# Minibinder edits against the bacterial arginine repressor

Target sequence: MCFYAHSYIFIQSDRRSSVLRSRRLALLAQLLGEHRYSSQEELVRALARTGAAVTQATLSRDLRSLGVGKRPDASGHPVYELPGPAIESLDRERQMLDLKTFVNEVRVAQNLVVVKTPPGHGSAVARAIDLMDFTGAVGSVAGDDTVLVVTEDLSAARRFRRRLDGIAGSLAGSAK

Starting binder: EDEDEEIRFLRRVIRWAESALSRGRSGQLSPRVYRFLPKALRNLKAELRVDERRREADDDFDRRRRRRRR

Structure prediction before any mutation:
């Protein structure tokens, strides 16, 4: 049993296995959101066409992991359906990763929170911030490497900066 | 010197916010952002004015001290 976790047969590190699984689950979720599938055979073929070939046993585990079930469509045909909570969880994971990876600096300036990002990442970080749905945040404006988060008042700006500090692992101790 | 860095920061944020507000006339800002951003700008400009006066007072004090310490 444990021999199947086999670093020995596969020279590559076990750490890459979890990354590959995460990508596979995301792709499976995307396929289920874009197309209708009535059998596991159809899903196996669809995954193979995208370069993510799996055995039917692996697919079955993946479907259970995502909570996928069959439900009738508008015509009464049973199709696989990804439940809404699983979709939201995958989006939230991407949101959190973007905030952890691309928030370089956070400073408060009155009712504004100035968020610096690497070049080209401003829009992705602004989207992630909007998905936080933070109370007191009015919205954001993204540039190429900067996001201005507009808040209702200074107190809200300070609370928002503190929240970002917690997510990004405290790089934002630079606010003055 | 720390006052100089803070003043430069506030000036940069004000320019950025004004540019964003100008782009919002073309419909790129949500209505709530467009409504609240001028409020933030007003507050920033008021803070900048206070910081500039404090810097001027510090400069005046330092000039008087240098004259006396000759």
């Amino acid at each position: 049993m444990c021999f199947y976790a086999h670093s020995y047969i596969f020279i590559q590190s076990d750490r890459r296995s979890s990354v590959l699984r995460s990508r596979r689950l995301a792709l499976l979720a995307q396929l289920l959101g874009e197309h209708r599938y009535s059998s596991q055979e159809e899903l196996v073929r669809a995954l193979a066409r995208t370069g993510a070939a799996v055995t039917q046993a692996t697919l079955s585990r993946d479907l259970r992991s995502l909570g996928v079930g069959k439900r009738p469509d508008a015509s009464g045909h049973p199709v696989y359906e990804l439940p809404g909570p699983a979709i939201e969880s995958l989006d939230r994971e991407r949101q959190m990763l973007d905030l952890k990876t691309f928030v370089n600096e956070v400073r408060v300036a009155q009712n504004l929170v100035v968020v610096k990002t690497p070049p080209g990442h401003g829009s992705a970080v602004a989207r992630a911030i909007d998905l936080m749905d933070f109370t007191g945040a009015v919205g954001s404006v993204a540039g190429d490497d900067t996001v201005l988060v507009v808040t209702e008042d200074l107190s809200a700006a300070r609370r928002f900066r503190r929240r970002l500090d917690g997510i990004a692992g405290s790089l934002a101790g630079s606010a003055k | 010197e720390d006052e100089d860095e803070e003043i430069r920061f506030l000036r940069r944020v004000i320019r950025w916010a004004e540019s964003a507000l100008s782009r919002g006339r073309s419909g790129q800002l949500s209505p709530r952002v467009y409504r609240f951003l001028p409020k933030a700008l007003r507050n920033l400009k008021a803070e900048l004015r206070v910081d500039e006066r404090r810097r001027e007072a510090d400069d005046d004090f330092d000039r008087r001290r240098r004259r006396r310490r000759r």

All structures, and every gain, loss or tie in binding described here, were computed rather than measured.

## F9->L, L29->K and K39->I

In the starting binder, F9 on helix 1 rested against target R107, A109 and V114, and loop residue L29 lay on target V141. K39 on helix 2 had no lasting contact. With these edits engineered in, the binder was predicted to be a far looser partner, and the starting design remained the parent.

No reliable bound pose emerged. Shrinking F9 and putting a charge beside a target valine may both have cost nonpolar packing, but the edits were not tested separately.

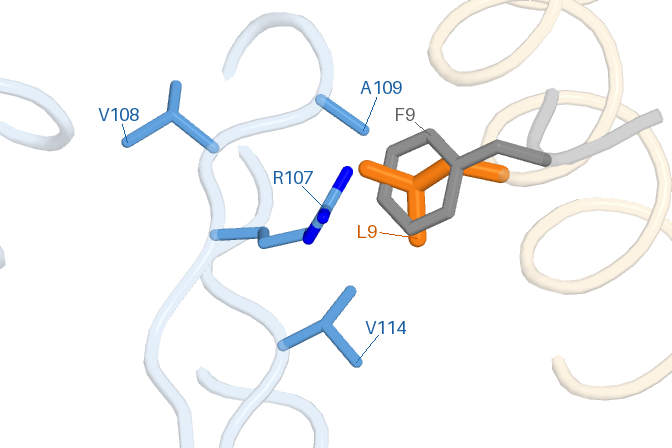
F9->L beside target R107, V108, A109 and V114, with the old side chain gray, the new one orange and target residues blue. These views use one predicted model apiece and draw its polar contacts as dashes; the description keeps to bonds found in a majority of the models.

## L29->I, V33->R and E47->Q

Binder L29 touched target V141. On helix 2, V33 sat against target V138 and G139, and E47 hydrogen-bonded to target Q110. Under these edits, predicted binding was much worse, and the parent was kept.

The variant could not be placed on the target with confidence. V33->R was a plausible cause, since it put a large, charged side chain at a nonpolar spot.

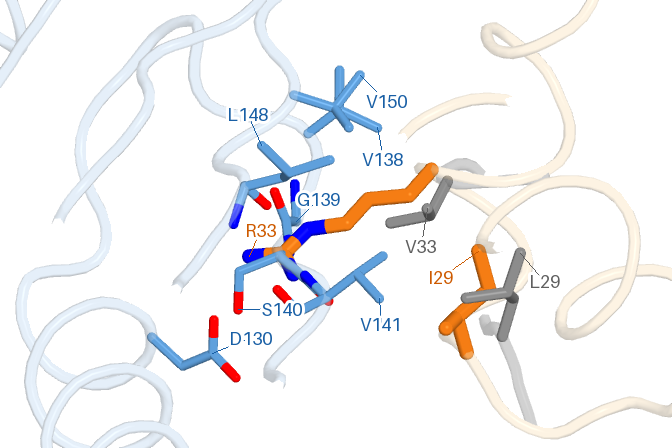
V33->R and L29->I, laid onto the parent's pose, near target V138, G139, S140 and V141.

## W16->Y and V33->M

W16 on helix 1 covered target V141, A142, G143, T146 and L148, while V33 met target V138 and G139. Following these edits, the modelled complex showed improved binding, and the variant became the parent.

Y16 still packed on target T146 and L148, and its hydrogen bonds reached the backbone of G143 and T146. M33 kept the valine's contacts and extended to target S140 and V150. Binder L37 moved from target L112 to V150, and L29 largely left target V141. Tyrosine's hydroxyl and methionine's flexible, nonpolar reach could each explain the gain.

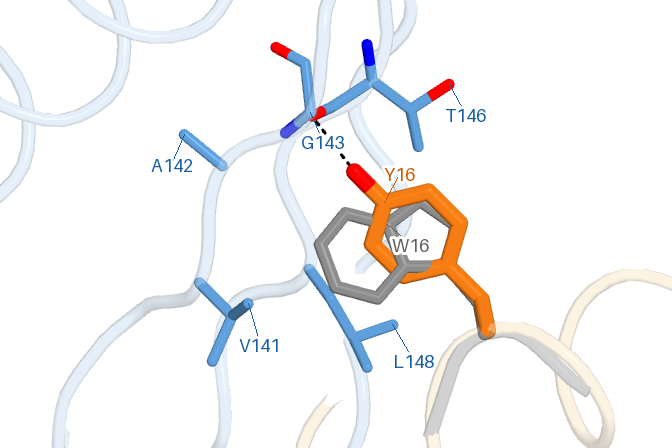
W16->Y, with the old binder laid onto the new pose, near target V141, G143, T146 and L148.

## L29->I and R32->P

L29 now only grazed target V141. R32 on helix 2 packed on target V138 and formed a salt bridge with E152. With these edits, the binder was expected to be a looser partner, so neither was kept.

I29 made no stable contact, and P32 just brushed target V138, with no salt bridge. Binder E5 also lost its bridge to target R107, and Y16 its hydrogen bond to target G143. Proline removed a charge and cannot donate a backbone hydrogen bond, so it may have disturbed both the helix and its seating.

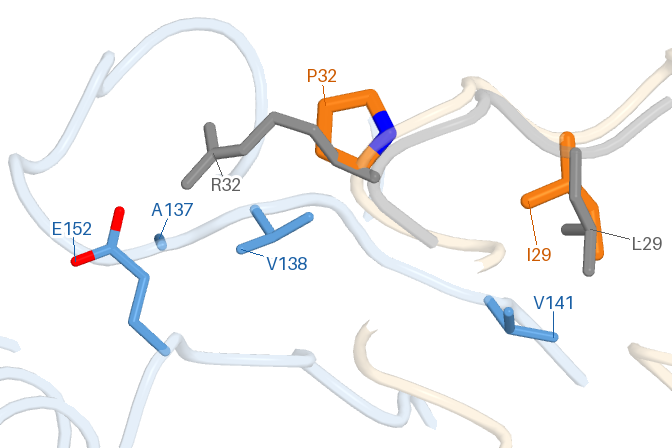
R32->P and L29->I near target A137, V138, V141 and E152.

## F36->R and L44->D

On helix 2, F36 lay against target V138 and E152, and L44 against target A109 and Q110. Under these edits, computed binding was far worse, and the parent stood.

There was no dependable pose to inspect. Both edits put charges where hydrophobic side chains had packed, and shielding those charges from water was probably costly.

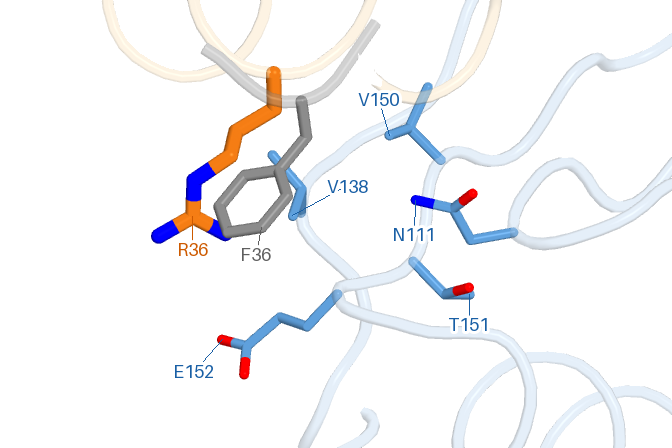
F36->R near target N111, V138, V150 and E152.

## Y16->A and F36->H

Y16 packed on target T146 and L148 and hydrogen-bonded to the nearby target backbone. F36 contacted target V138 and E152. Following these edits, the complex showed impaired binding in the prediction, and both were dropped.

A16 retained only target L148, whereas H36 kept the phenylalanine's partners. That pointed to the loss of the tyrosine's ring and hydroxyl, although the more polar histidine may have contributed.

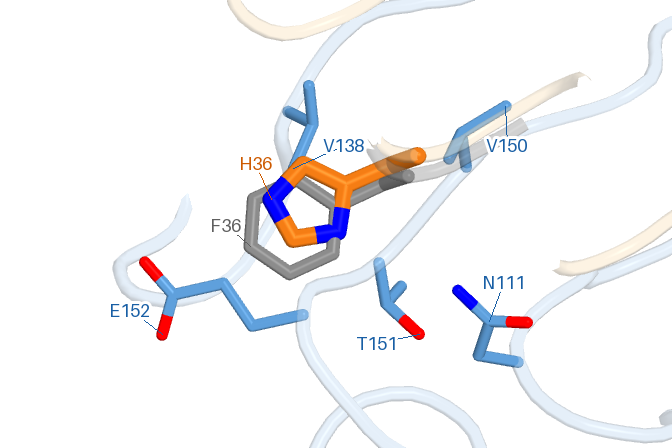
F36->H near target N111, V138, V150 and E152.

## F36->W and N43->G

F36 rested on target V138 and E152, and N43, further along helix 2, on target Q110. Engineering in these edits gave a much looser predicted partner, and the parent was retained.

W36 held target V138 but lost E152, and G43 hardly reached Q110. Binder Y16 gained packing on target G143. The larger ring may have fitted poorly, and glycine may have weakened the helix while giving up a contact.

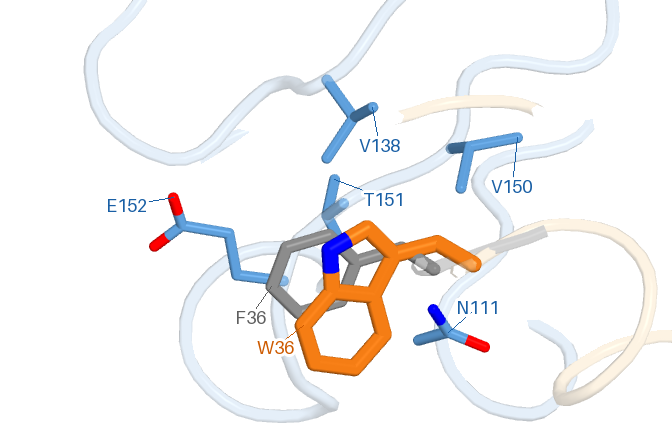
F36->W near target N111, V138, V150 and E152.

## E18->S, G27->L and Q28->G

E18 and G27 on helix 1, and Q28 in the following loop, had no persistent contact with the target. Under these edits, predicted binding was better, and all three passed into the new parent.

L27 lightly touched target V141, S18 and G28 stayed clear, and binder L37 lost its packing on target V150. The contacts did not explain the gain. Moving the glycine from the helix into the loop may have suited the binder's own fold.

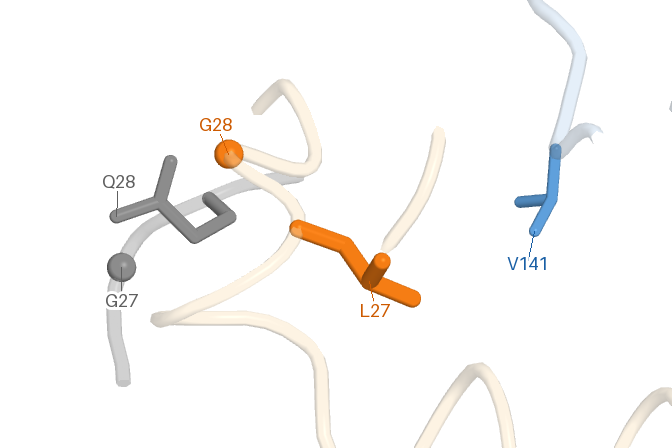
G27->L and Q28->G, with the old binder laid onto the new pose, near target V141.

## E6->K and E47->D

E6 on helix 1 formed a salt bridge with target R107, and E47 hydrogen-bonded to target Q110. Following these edits, modelled binding was essentially unchanged, and the parent stayed.

K6 made no lasting contact, while the shorter D47 preserved the hydrogen bond. Binder L27, L29 and L37 picked up target F10, Q12 and L112, respectively. The E6 bridge seemed dispensable, perhaps because binder E5 also paired with R107, though the new packing could have offset a loss.

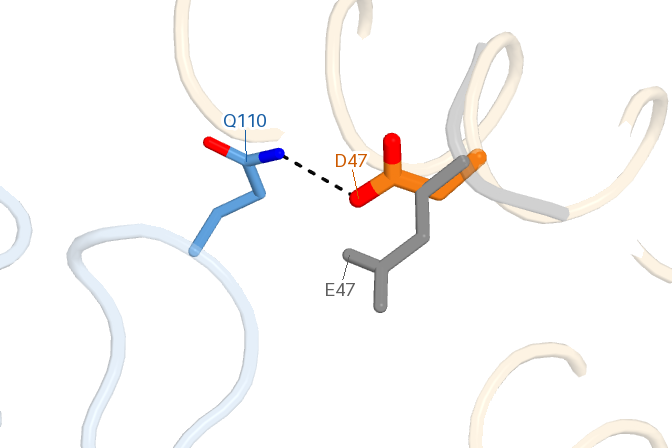
E47->D, with the old binder laid onto the new pose, beside target Q110.

## E5->D and A20->I

On helix 1, E5 paired with target R107 and A20 touched target V141. With these edits, the binder was predicted to be about as tight a partner as before, and neither was adopted.

D5 kept the salt bridge, and I20 reached target L148 as well as V141. Binder L37 gained target L112, but M33 lost target S140. The extra bulk apparently rearranged the packing without a net benefit.

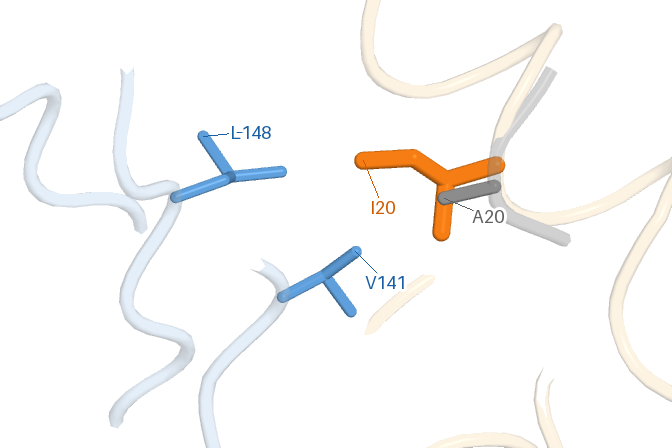
A20->I near target V141 and L148.

## F36->V, L37->F and L44->Y

F36 packed on target V138 and E152, L37 skimmed target L112 and V150, and L44 lay on target A109, Q110 and L112. Under these edits, expected binding was far worse, and the parent was kept.

No convincing pose was found. Removing one ring and adding two elsewhere on helix 2 probably spoiled its fit against the target's strands.

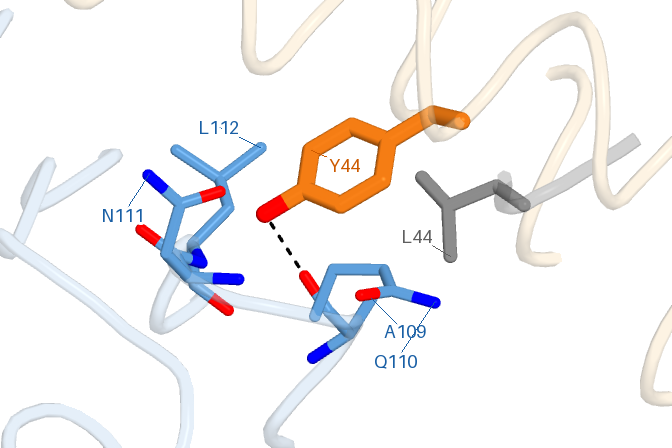
L44->Y near target A109, Q110, N111 and L112.

## A40->G and L44->T

A40 on helix 2 sat against target L112, and L44, one turn along, against target A109, Q110 and L112. Following these edits, the computed complex showed improved binding, and the variant became the parent.

T44 only brushed the leucine's former partners, but the backbones of binder G40 and F36 now hydrogen-bonded to target N111. On helix 1, F9 gained target V108, and V13 shifted from target V114 to L112. Smaller side chains likely let helix 2 settle closer to the N111 loop, though neither edit could be credited alone.

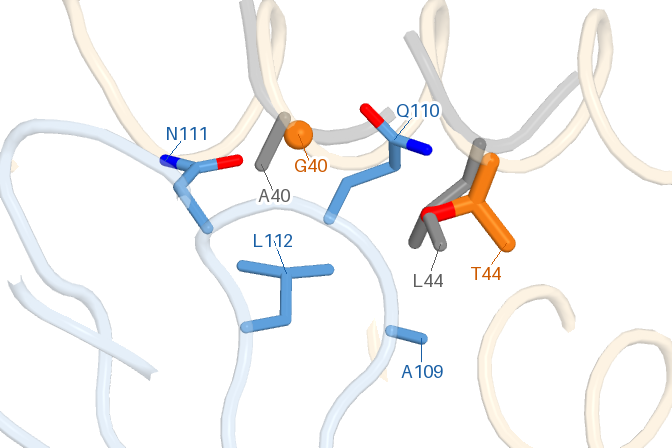
L44->T and A40->G, with the old binder laid onto the new pose, near target A109, Q110, N111 and L112.

## A17->V and F36->R

A17 on helix 1 grazed target L112 and L148. F36 packed on target V138 and E152, with its backbone bonded to N111. Once these edits were engineered in, the binder was a far looser partner in the prediction, so both were discarded.

V17 packed on target L148. R36 kept the backbone bond and formed a salt bridge with target E152, but left V138. The pose shifted: binder G40 lost its bond to target N111, V13 lost target L112, and L37 lost target V150. The new bridge apparently could not make up for the lost ring, and V17 may have added crowding.

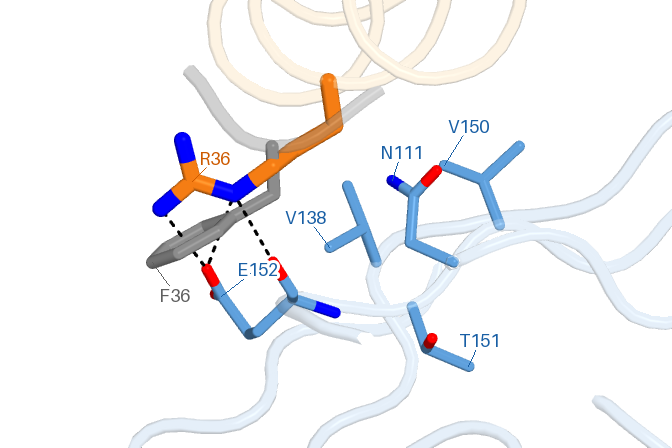
F36->R near target N111, V138, V150 and E152.

## R32->K, M33->F and E47->W

R32 engaged target V138 and E152, M33 lay across target V138, G139, S140 and V150, and E47 hydrogen-bonded to target Q110. Under these edits, modelled binding was much worse, and the parent remained.

The variant had no trustworthy pose. A rigid ring may not have fitted where methionine could bend, and tryptophan was a poor mimic of glutamate, but the cause could not be isolated.

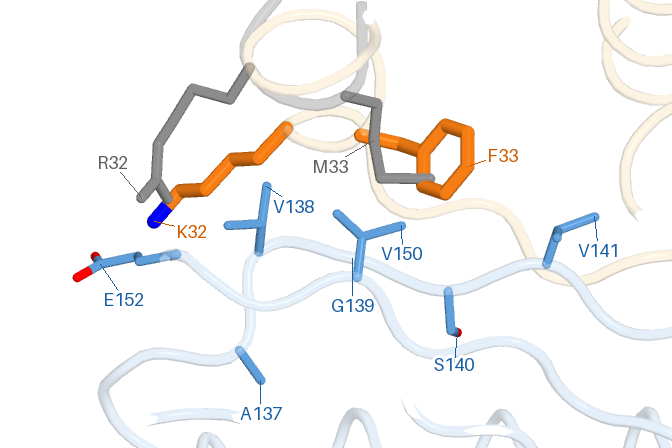
M33->F and R32->K near target V138, G139, S140, V150 and E152.

## R23->Q, L41->V and N43->L

R23 on helix 1 had no regular contact. On helix 2, L41 just reached target L112, and N43 rested on target Q110. Following these edits, predicted binding was severely impaired, and none was carried forward.

No reliable pose formed, and the modest contacts involved did not explain so large a drop. Leucine may have suited the polar Q110 poorly, or valine may have destabilized the helix.

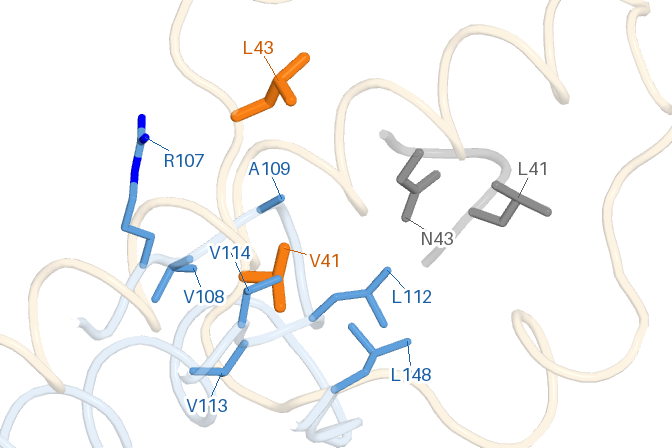
N43->L and L41->V, laid onto the parent's pose, near target R107, A109, L112 and V114.

## The resulting design

The best design carried W16->Y, E18->S, G27->L, Q28->G, V33->M, A40->G and L44->T. It was predicted to bind far better than the starting binder, with a confidently modelled interface.

Final sequence: EDEDEEIRFLRRVIRYASSALSRGRSLGLSPRMYRFLPKGLRNTKAELRVDERRREADDDFDRRRRRRRR

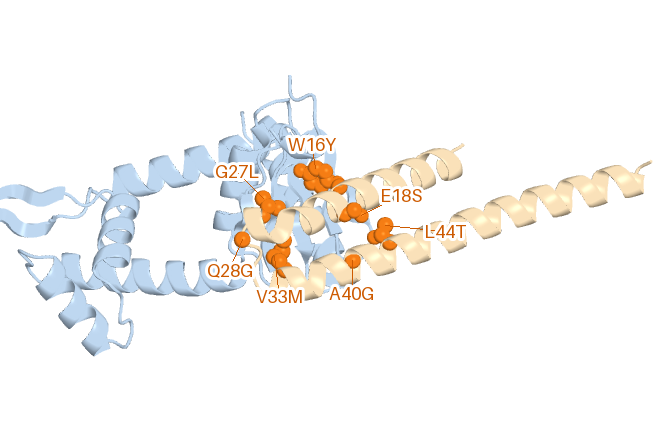
The whole final complex, with the target pale blue, the binder pale orange and side chains that differ from the start as orange spheres.

## What this target wants from a binder

The predictions favored two helices laying nonpolar side chains across the target's strands, with polar contacts at the edges. Edits always came in groups, so preferences at single positions remain inferences.

On binder helix 1, they favored F9 and V13 over the target patch around A109, tyrosine at 16 beside target T146, and nonpolar residues at 20 and 27 near target V141. An acid at 5 paired with target R107, while the one at 6 appeared optional.

On binder helix 2, they favored R32 opposite target E152, flexible methionine at 33, and phenylalanine at 36 against target V138, with L37 on target V150. Small residues at 40 and 44 accompanied backbone hydrogen bonds to target N111. N43 and an acid at 47 met target Q110.

The predictions argued against charges at binder positions 33, 36 and 44, rings at 33 and 44, and proline at 32. Every variant that replaced F36 or N43 fared worse, even the one that gained a salt bridge at 36.